Scientist: The target is protein-L-isoaspartate O-methyltransferase from Actinomycetes: MDSGTTDPTDSTDPAASTGSATGADAVDRAFDLAPRAAFLPTGQQQFADFDTPLPLTGGATCSQPSTVARMLRLLDVRPGQRILDVGSGSGWTTELLAHLVGPAGSVTGVELLPDLAASAGEVLRRRSVGNARILAADPATLGHPADGPYDRILFSADAGEGVPQELVDQLADGGIMVGPVRGVMTVTRRTADGVVSDGHGRYRFVPLITTGES

The starting nanobody, numbered sequentially along its chain, is: QVQLVESGGGLVQAGGSLRLSCAASGFIDSIQIVAWFRRAPGKEREFVAAIEWNGDKIFYTDSVKGRFTISRDHAKNTVSLQMNSLRPEDTAVYYCAAVAAYYIDGTLKVYEYWGQGTRVTVSA

Predicted structure:
Amino acid sequence: MDSGTTDPTDSTDPAASTGSATGADAVDRAFDLAPRAAFLPTGQQQFADFDTPLPLTGGATCSQPSTVARMLRLLDVRPGQRILDVGSGSGWTTELLAHLVGPAGSVTGVELLPDLAASAGEVLRRRSVGNARILAADPATLGHPADGPYDRILFSADAGEGVPQELVDQLADGGIMVGPVRGVMTVTRRTADGVVSDGHGRYRFVPLITTGES
Amino acid sequence: QVQLVESGGGLVQAGGSLRLSCAASGFIDSIQIVAWFRRAPGKEREFVAAIEWNGDKIFYTDSVKGRFTISRDHAKNTVSLQMNSLRPEDTAVYYCAAVAAYYIDGTLKVYEYWGQGTRVTVSA
């Protein structure tokens, strides 16, 4: 009896298809797995369910939940992707992205404020988020080109001078970047025909600090 | 800037009622949330209730649910806390707080503002 009792464990892992689907259901599930309260200072946690930005140290903010959900839906994260999270802040968006890419993907967050980067990384460690890390940003460099290119880039601070070319350069072929540009939520895509950007409504963010200026 | 001033505290017997008021002034269009906190003697400040300034979401701590009601009046720029069925353990200084978000020269800034408090004493 030798008629192909081959192991059916091919590349169709059902857990990956249910837990890492993109779109509205995947984003809603990520929000359930990474409650904003876990990333807020003591005294702010009872405000976590309100749809408002909340203050963090050093003038940073924990973004408005509805805005974050919109950004993640525009970003169209797929399982297994490599993600850059610019302006990680509290670490909340970094963990949300980690759930969206699933265990086969990875998220690198960068945060300009070193103490905030350290505390956000500690929150991820305590929460056992093993496919994500948060680095203190190099003041001379926007993003993190050393580990690029990235399939997806999220930036959560307003780019006042237009779509940041330094981040576009870190975007993989076919990659998508989402973030506010002059107050407009902007989707930027690297396509075979070049880089294309589209606006998707007006939003207010803290300014993106561009360290390459001199 | 946002300024918050509480009023309506006082002495009341257990089972009685008080209505606290928080008057907001300054850049009130920037307010996102108004909340009540309280500090009992020798205790840390604790959350009581919160209301969205321009939305409908309301939140209460468990120990006051069903007894306290938070509301807002945009015509007077006030948030009120109706406190019914008061107990001696409700004795505290009650503070109004607000989270405000400003856009100054295209820059988002988010701040917390606090009132000076109003004393509530519930006698047995």

All structures and outcomes here are model predictions, with no experimental test behind them.

What does E52F in the binder's CDR2 do?

Colleague: The starting design has no reliable placement on the target, so E52 has no contacts to cite. The replacement is predicted to be deleterious. The candidate cannot be placed reliably either, leaving the cause unclear.

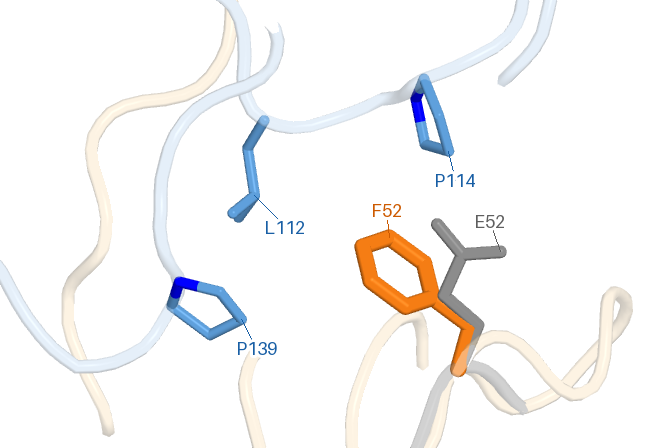
E52F near target L112, P114 and P139 (blue), with the old side chain gray, the new one orange and the old binder overlaid on the new pose. Only one of the repeated predictions is pictured each time, with dashes for its possible hydrogen bonds; the text follows the consensus of the predictions, so the two can differ.

Scientist: What about G106L, in CDR3?

Colleague: G106 likewise has no dependable contacts. This candidate is expected to be a weaker binder, and its pose is too uncertain to say why.

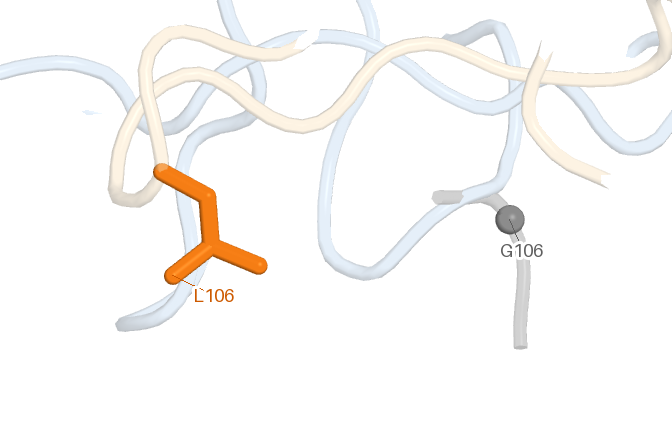
G106L, with the old binder overlaid on the new pose and no target residue close enough to draw.

Scientist: And V110E, in the same loop?

Colleague: The partners of V110 are unknown at this stage. Glutamate gives a predicted loss, again without a trustworthy pose to explain it.

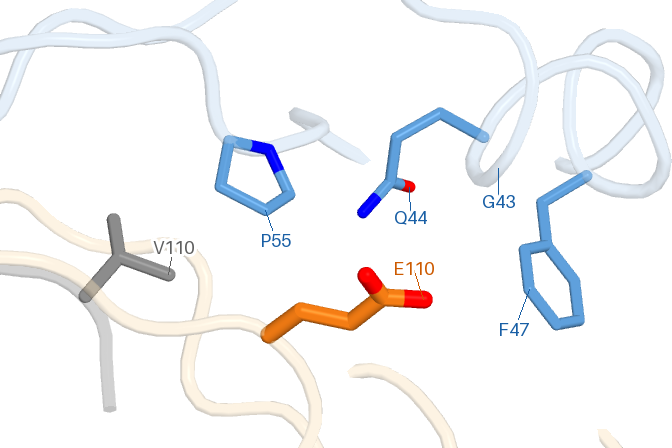
V110E near target G43, Q44, F47 and P55, with the old binder overlaid on the new pose.

Scientist: How does A50W in CDR2 fare?

Colleague: A50 has no assignable contacts yet. With tryptophan, the nanobody is less likely to bind, by the model. Its placement remains unresolved, and the starting design stays.

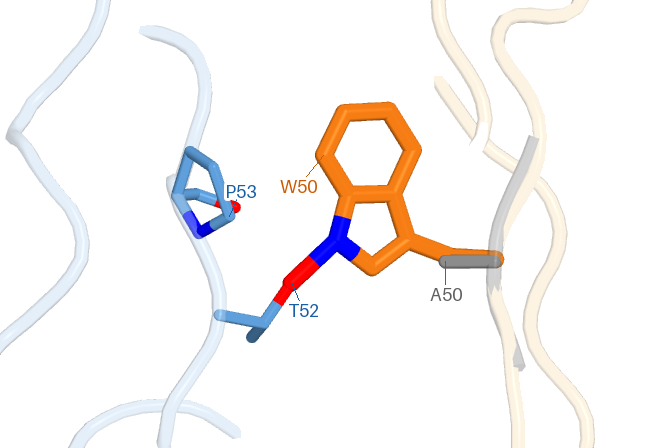
A50W near target T52 and P53, with the old binder overlaid on the new pose.

Scientist: What happens with L108F in CDR3?

Colleague: L108 has no settled partners. The replacement is predicted to be beneficial, making this the best design so far. A credible pose appears, with F108 against target R204 and F205. The ring may suit both the aromatic neighbour and the arginine's long side chain.

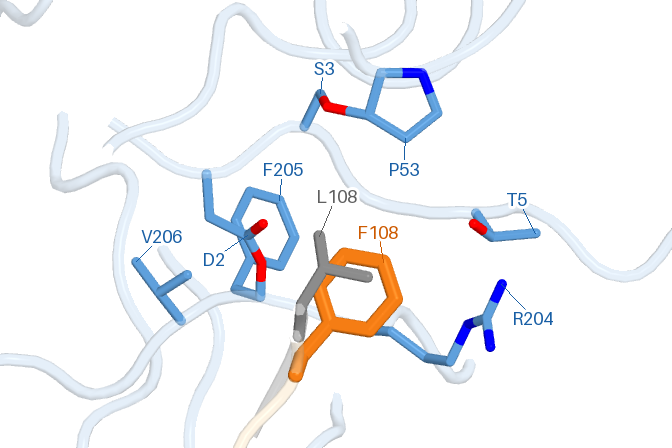
L108F with target residues including P53, R204, F205 and V206.

Scientist: With F108 in place, what does I33R in CDR1 do?

Colleague: I33 rests against target F47, F50 and T52. Arginine brings a large predicted loss, and the pose becomes uncertain. A long, charged side chain probably fits poorly in this mostly nonpolar patch.

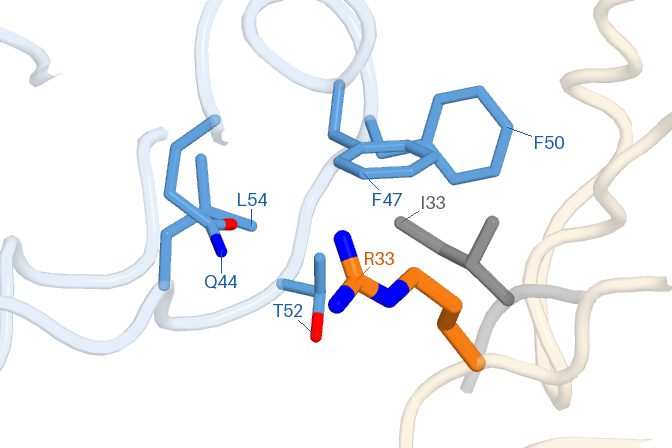
I33R with target Q44, F47, F50, T52 and L54.

Scientist: Back in CDR2, what about E52N?

Colleague: E52 now lies against target F50. The candidate is expected to be a much stronger binder and becomes the best design so far. N52 keeps that contact, while binder Q32 gains a hydrogen bond to target T52. A compact, neutral side chain may sit more easily beside the ring than a charged one. Phenylalanine also removes the charge but is perhaps too bulky, though its result comes from the starting background.

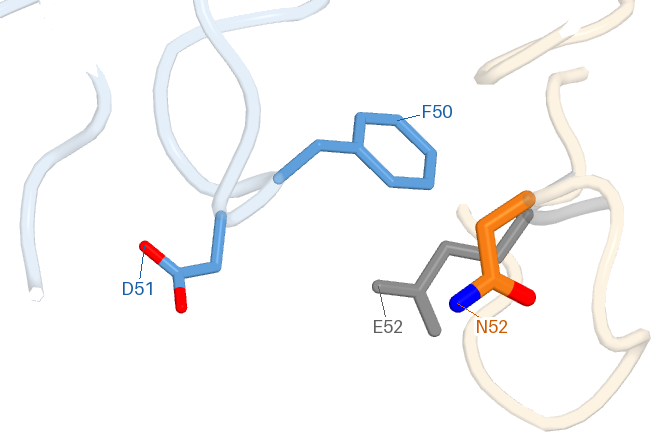
E52N with target F50 and D51.

Scientist: Building on E52N+L108F, how does Y111E in CDR3 do?

Colleague: Y111 only grazes target P55. The replacement is predicted to be strongly deleterious. E111 makes no consistent contact, binder F59 leaves target D49, and hydrogen bonds disappear from binder Q32 to target T52 and from the binder's A101 backbone to target R204. The tyrosine may therefore support the loop's shape.

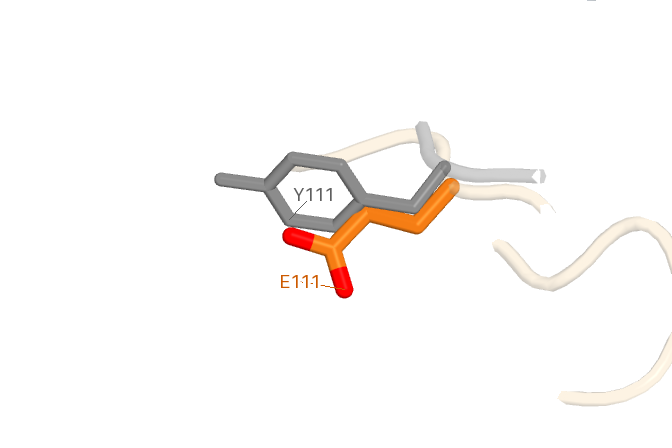
Y111E, with no target residue close enough to draw.

Scientist: And F108Y?

Colleague: F108 now nestles among target P53, R204, F205 and V206. Tyrosine makes binding far less likely, by the model, and no reliable pose remains. Only a hydroxyl is added, which suggests the site lacks room or a polar partner for it.

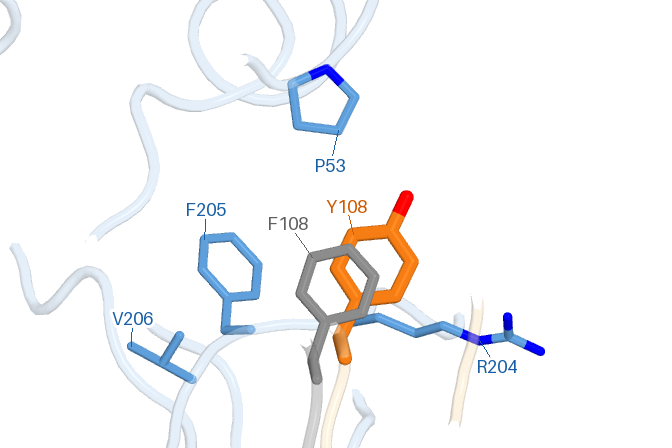
F108Y with target P53, R204, F205 and V206.

Scientist: What does V99T in CDR3 do?

Colleague: V99 touches target F47 and L54. The predicted loss is large, and the model can no longer place the binder with confidence. Threonine is about the size of valine, so polarity against these hydrophobic residues is the likely problem.

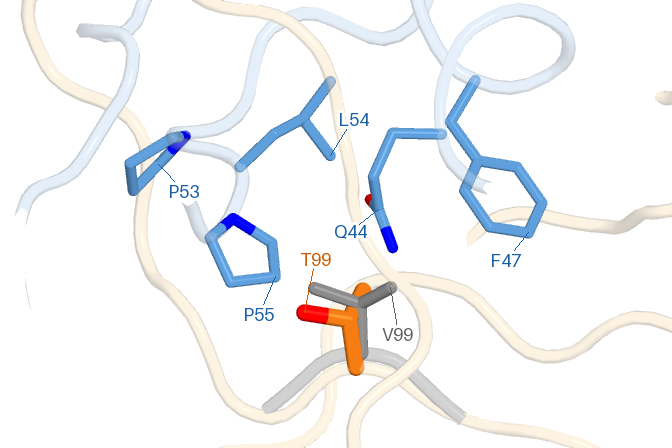
V99T near target F47, P53, L54 and P55, with the variant overlaid on the earlier design's pose.

Scientist: How about E112I, toward the end of CDR3?

Colleague: E112 forms a hydrogen bond with target Q44. The replacement is predicted to be neutral and is not kept. I112 meets target Q44, F47 and P55, and the pose shifts. The binder's own F47 reaches target F50, and binder A97 and W114 reach target F47. However, binder Q32 loses its hydrogen bond and packing with target T52, and binder I33 leaves target F47. These changes plausibly cancel.

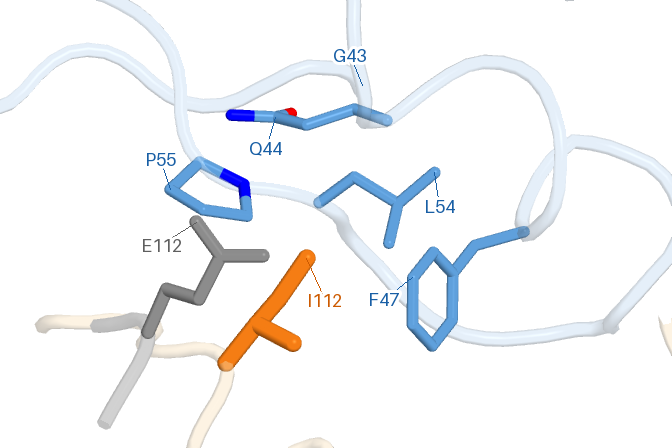
E112I with target G43, Q44, F47, L54 and P55.

Scientist: What comes of A101Y in CDR3?

Colleague: A101 hydrogen-bonds to target R204 through its backbone. This candidate is expected to be a much weaker binder, and it has no dependable pose. The large ring may crowd a stretch of loop that needs to approach the target closely.

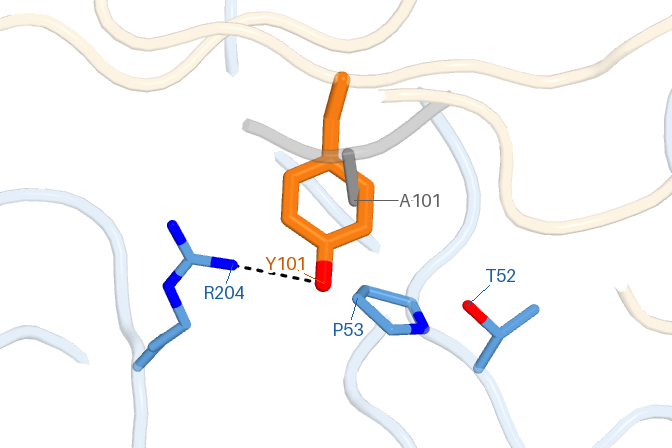
A101Y with target T52, P53 and R204.

Scientist: And F108D?

Colleague: F108 contacts target P53, R204, F205 and V206. Aspartate is predicted to be highly deleterious. It only skims those residues, and the binder's A101 backbone loses its bond to target R204. Any attraction to the arginine apparently cannot make up for the ring's packing.

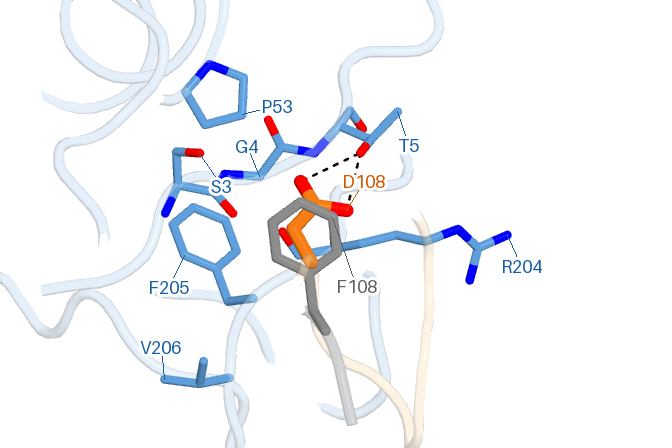
F108D with target residues including P53, R204, F205 and V206.

Scientist: What about Y102S, also in CDR3?

Colleague: Y102 makes only glancing contact with target R204. Serine gives a large predicted loss and an uncertain pose. So light a contact does not explain this; perhaps the ring helps organize CDR3.

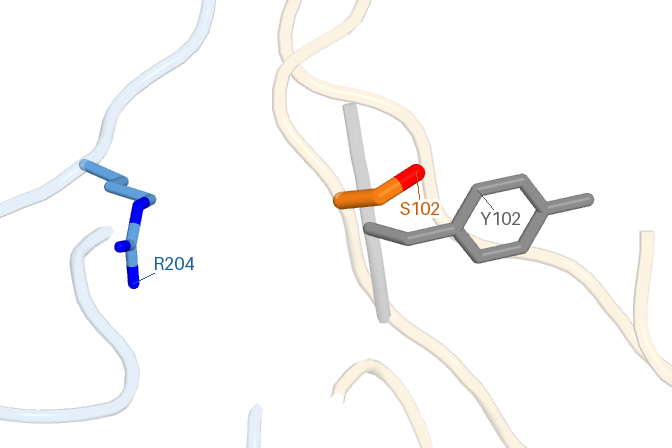
Y102S with target R204.

Scientist: What if F108L restores the starting residue?

Colleague: That removes the ring lying against target P53, R204, F205 and V206. By the model, the candidate is far less likely to bind. Leucine retains only target F205 and V206, and the bond from binder A101 to target R204 goes. Hydrophobicity alone seems insufficient without the ring's reach and flat shape.

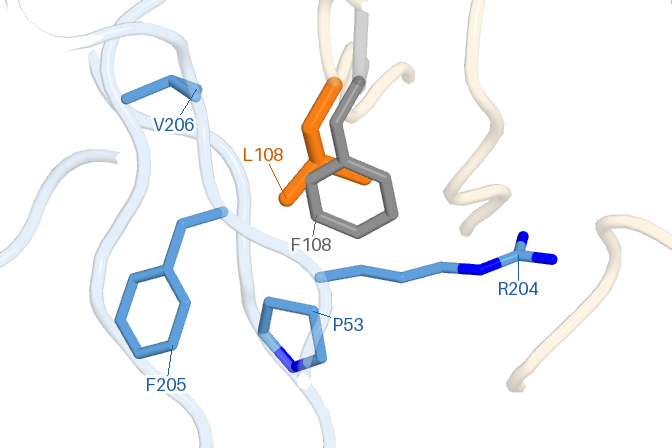
F108L with target P53, R204, F205 and V206.

Scientist: How does E112M fare?

Colleague: E112 still has its hydrogen bond to target Q44. Methionine yields a predicted gain, so this becomes the best design so far. M112 lies against target F47, although binder F37 loses contact with target Q46. A flexible, unbranched chain may reach the ring without the rearrangement that accompanies isoleucine.

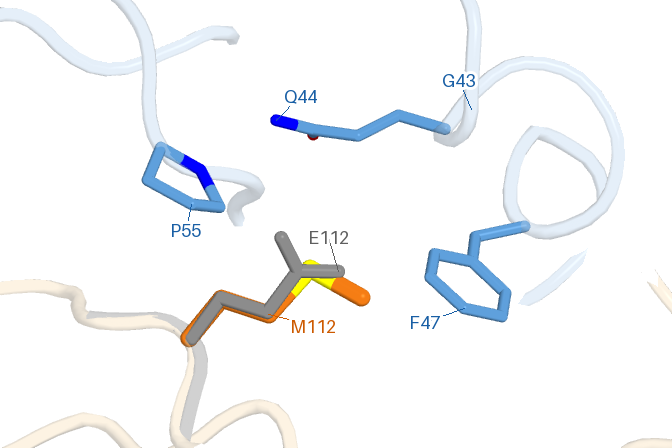
E112M with target G43, Q44, F47 and P55.

Scientist: With M112 carried forward, what does F108P do?

Colleague: F108 keeps its partners, target P53, R204, F205 and V206. With proline, a much weaker binder is expected. The pose shifts, and P108 merely brushes target P53 and T61. Binder F37 regains target Q46, but binder V99 loses target L54. Proline probably alters the loop's course as well as removing the aromatic surface.

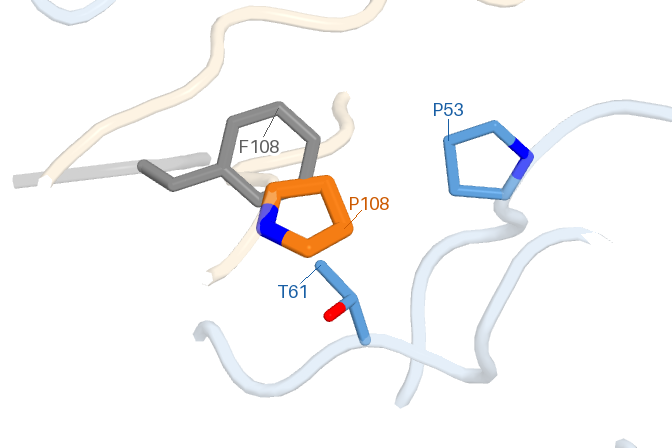
F108P near target P53 and T61, with the old binder overlaid on the new pose.

Scientist: And F108G?

Colleague: The phenylalanine starts in the same site, between target P53 and R204 to V206. Glycine is predicted to be strongly deleterious. Its backbone hydrogen-bonds to the backbone of target F205, while binder Q32 loses its bond to target T52. The new bond seems a poor substitute for the side chain.

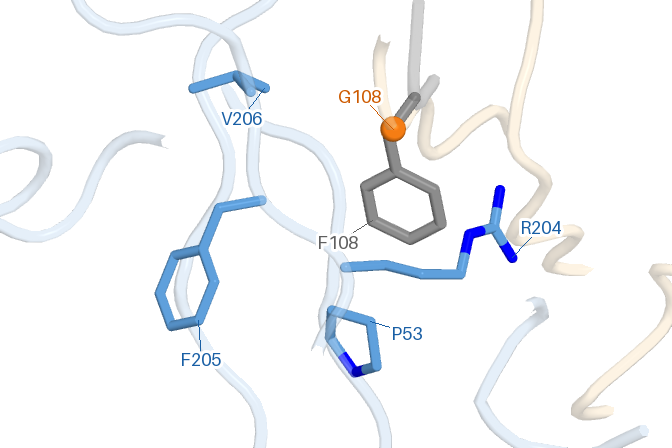
F108G with target P53, R204, F205 and V206.

Scientist: Which design is best overall?

Colleague: E52N+L108F+E112M, which has a confidently modelled interface and is expected to be a much stronger binder than the start. Its sequence is: QVQLVESGGGLVQAGGSLRLSCAASGFIDSIQIVAWFRRAPGKEREFVAAINWNGDKIFYTDSVKGRFTISRDHAKNTVSLQMNSLRPEDTAVYYCAAVAAYYIDGTFKVYMYWGQGTRVTVSA

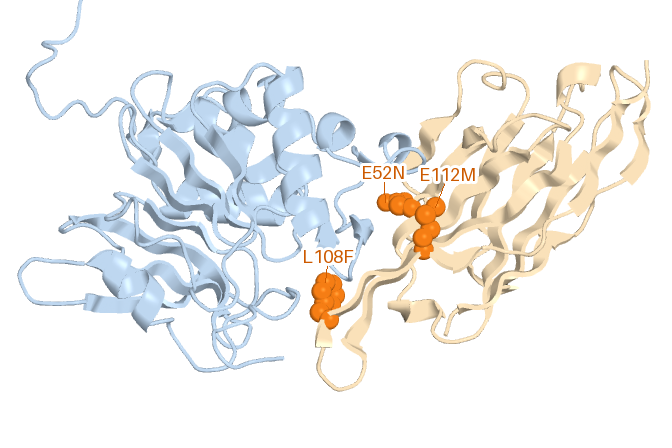
The whole final complex, with the target pale blue, the binder pale orange and the side chains of E52N+L108F+E112M as orange spheres.

Scientist: So what does this target want from a binder?

Colleague: The predictions favor nonpolar cover for target F47, supplied by binder I33, A35, A50, V99 and M112 with framework F37 and F47. At binder position 112, flexible methionine does better than glutamate or branched isoleucine. Target F50 is surrounded by binder I33, A50, N52, K57 and F59, with a small neutral amide preferred at 52.

At binder position 108, phenylalanine is favored over every alternative tried, bridging target P53 and R204 to V206. Nearby, binder V110 covers target P53 to P55 and T61. Hydrogen bonds from binder Q32 to target T52 and from binder K57 to the backbone of target D49 accompany this packing.

The predictions argue against putting arginine at binder position 33, a polar group at 99 or bulk at 101. They also favor keeping binder Y102 and Y111, even though these tyrosines hardly touch the target.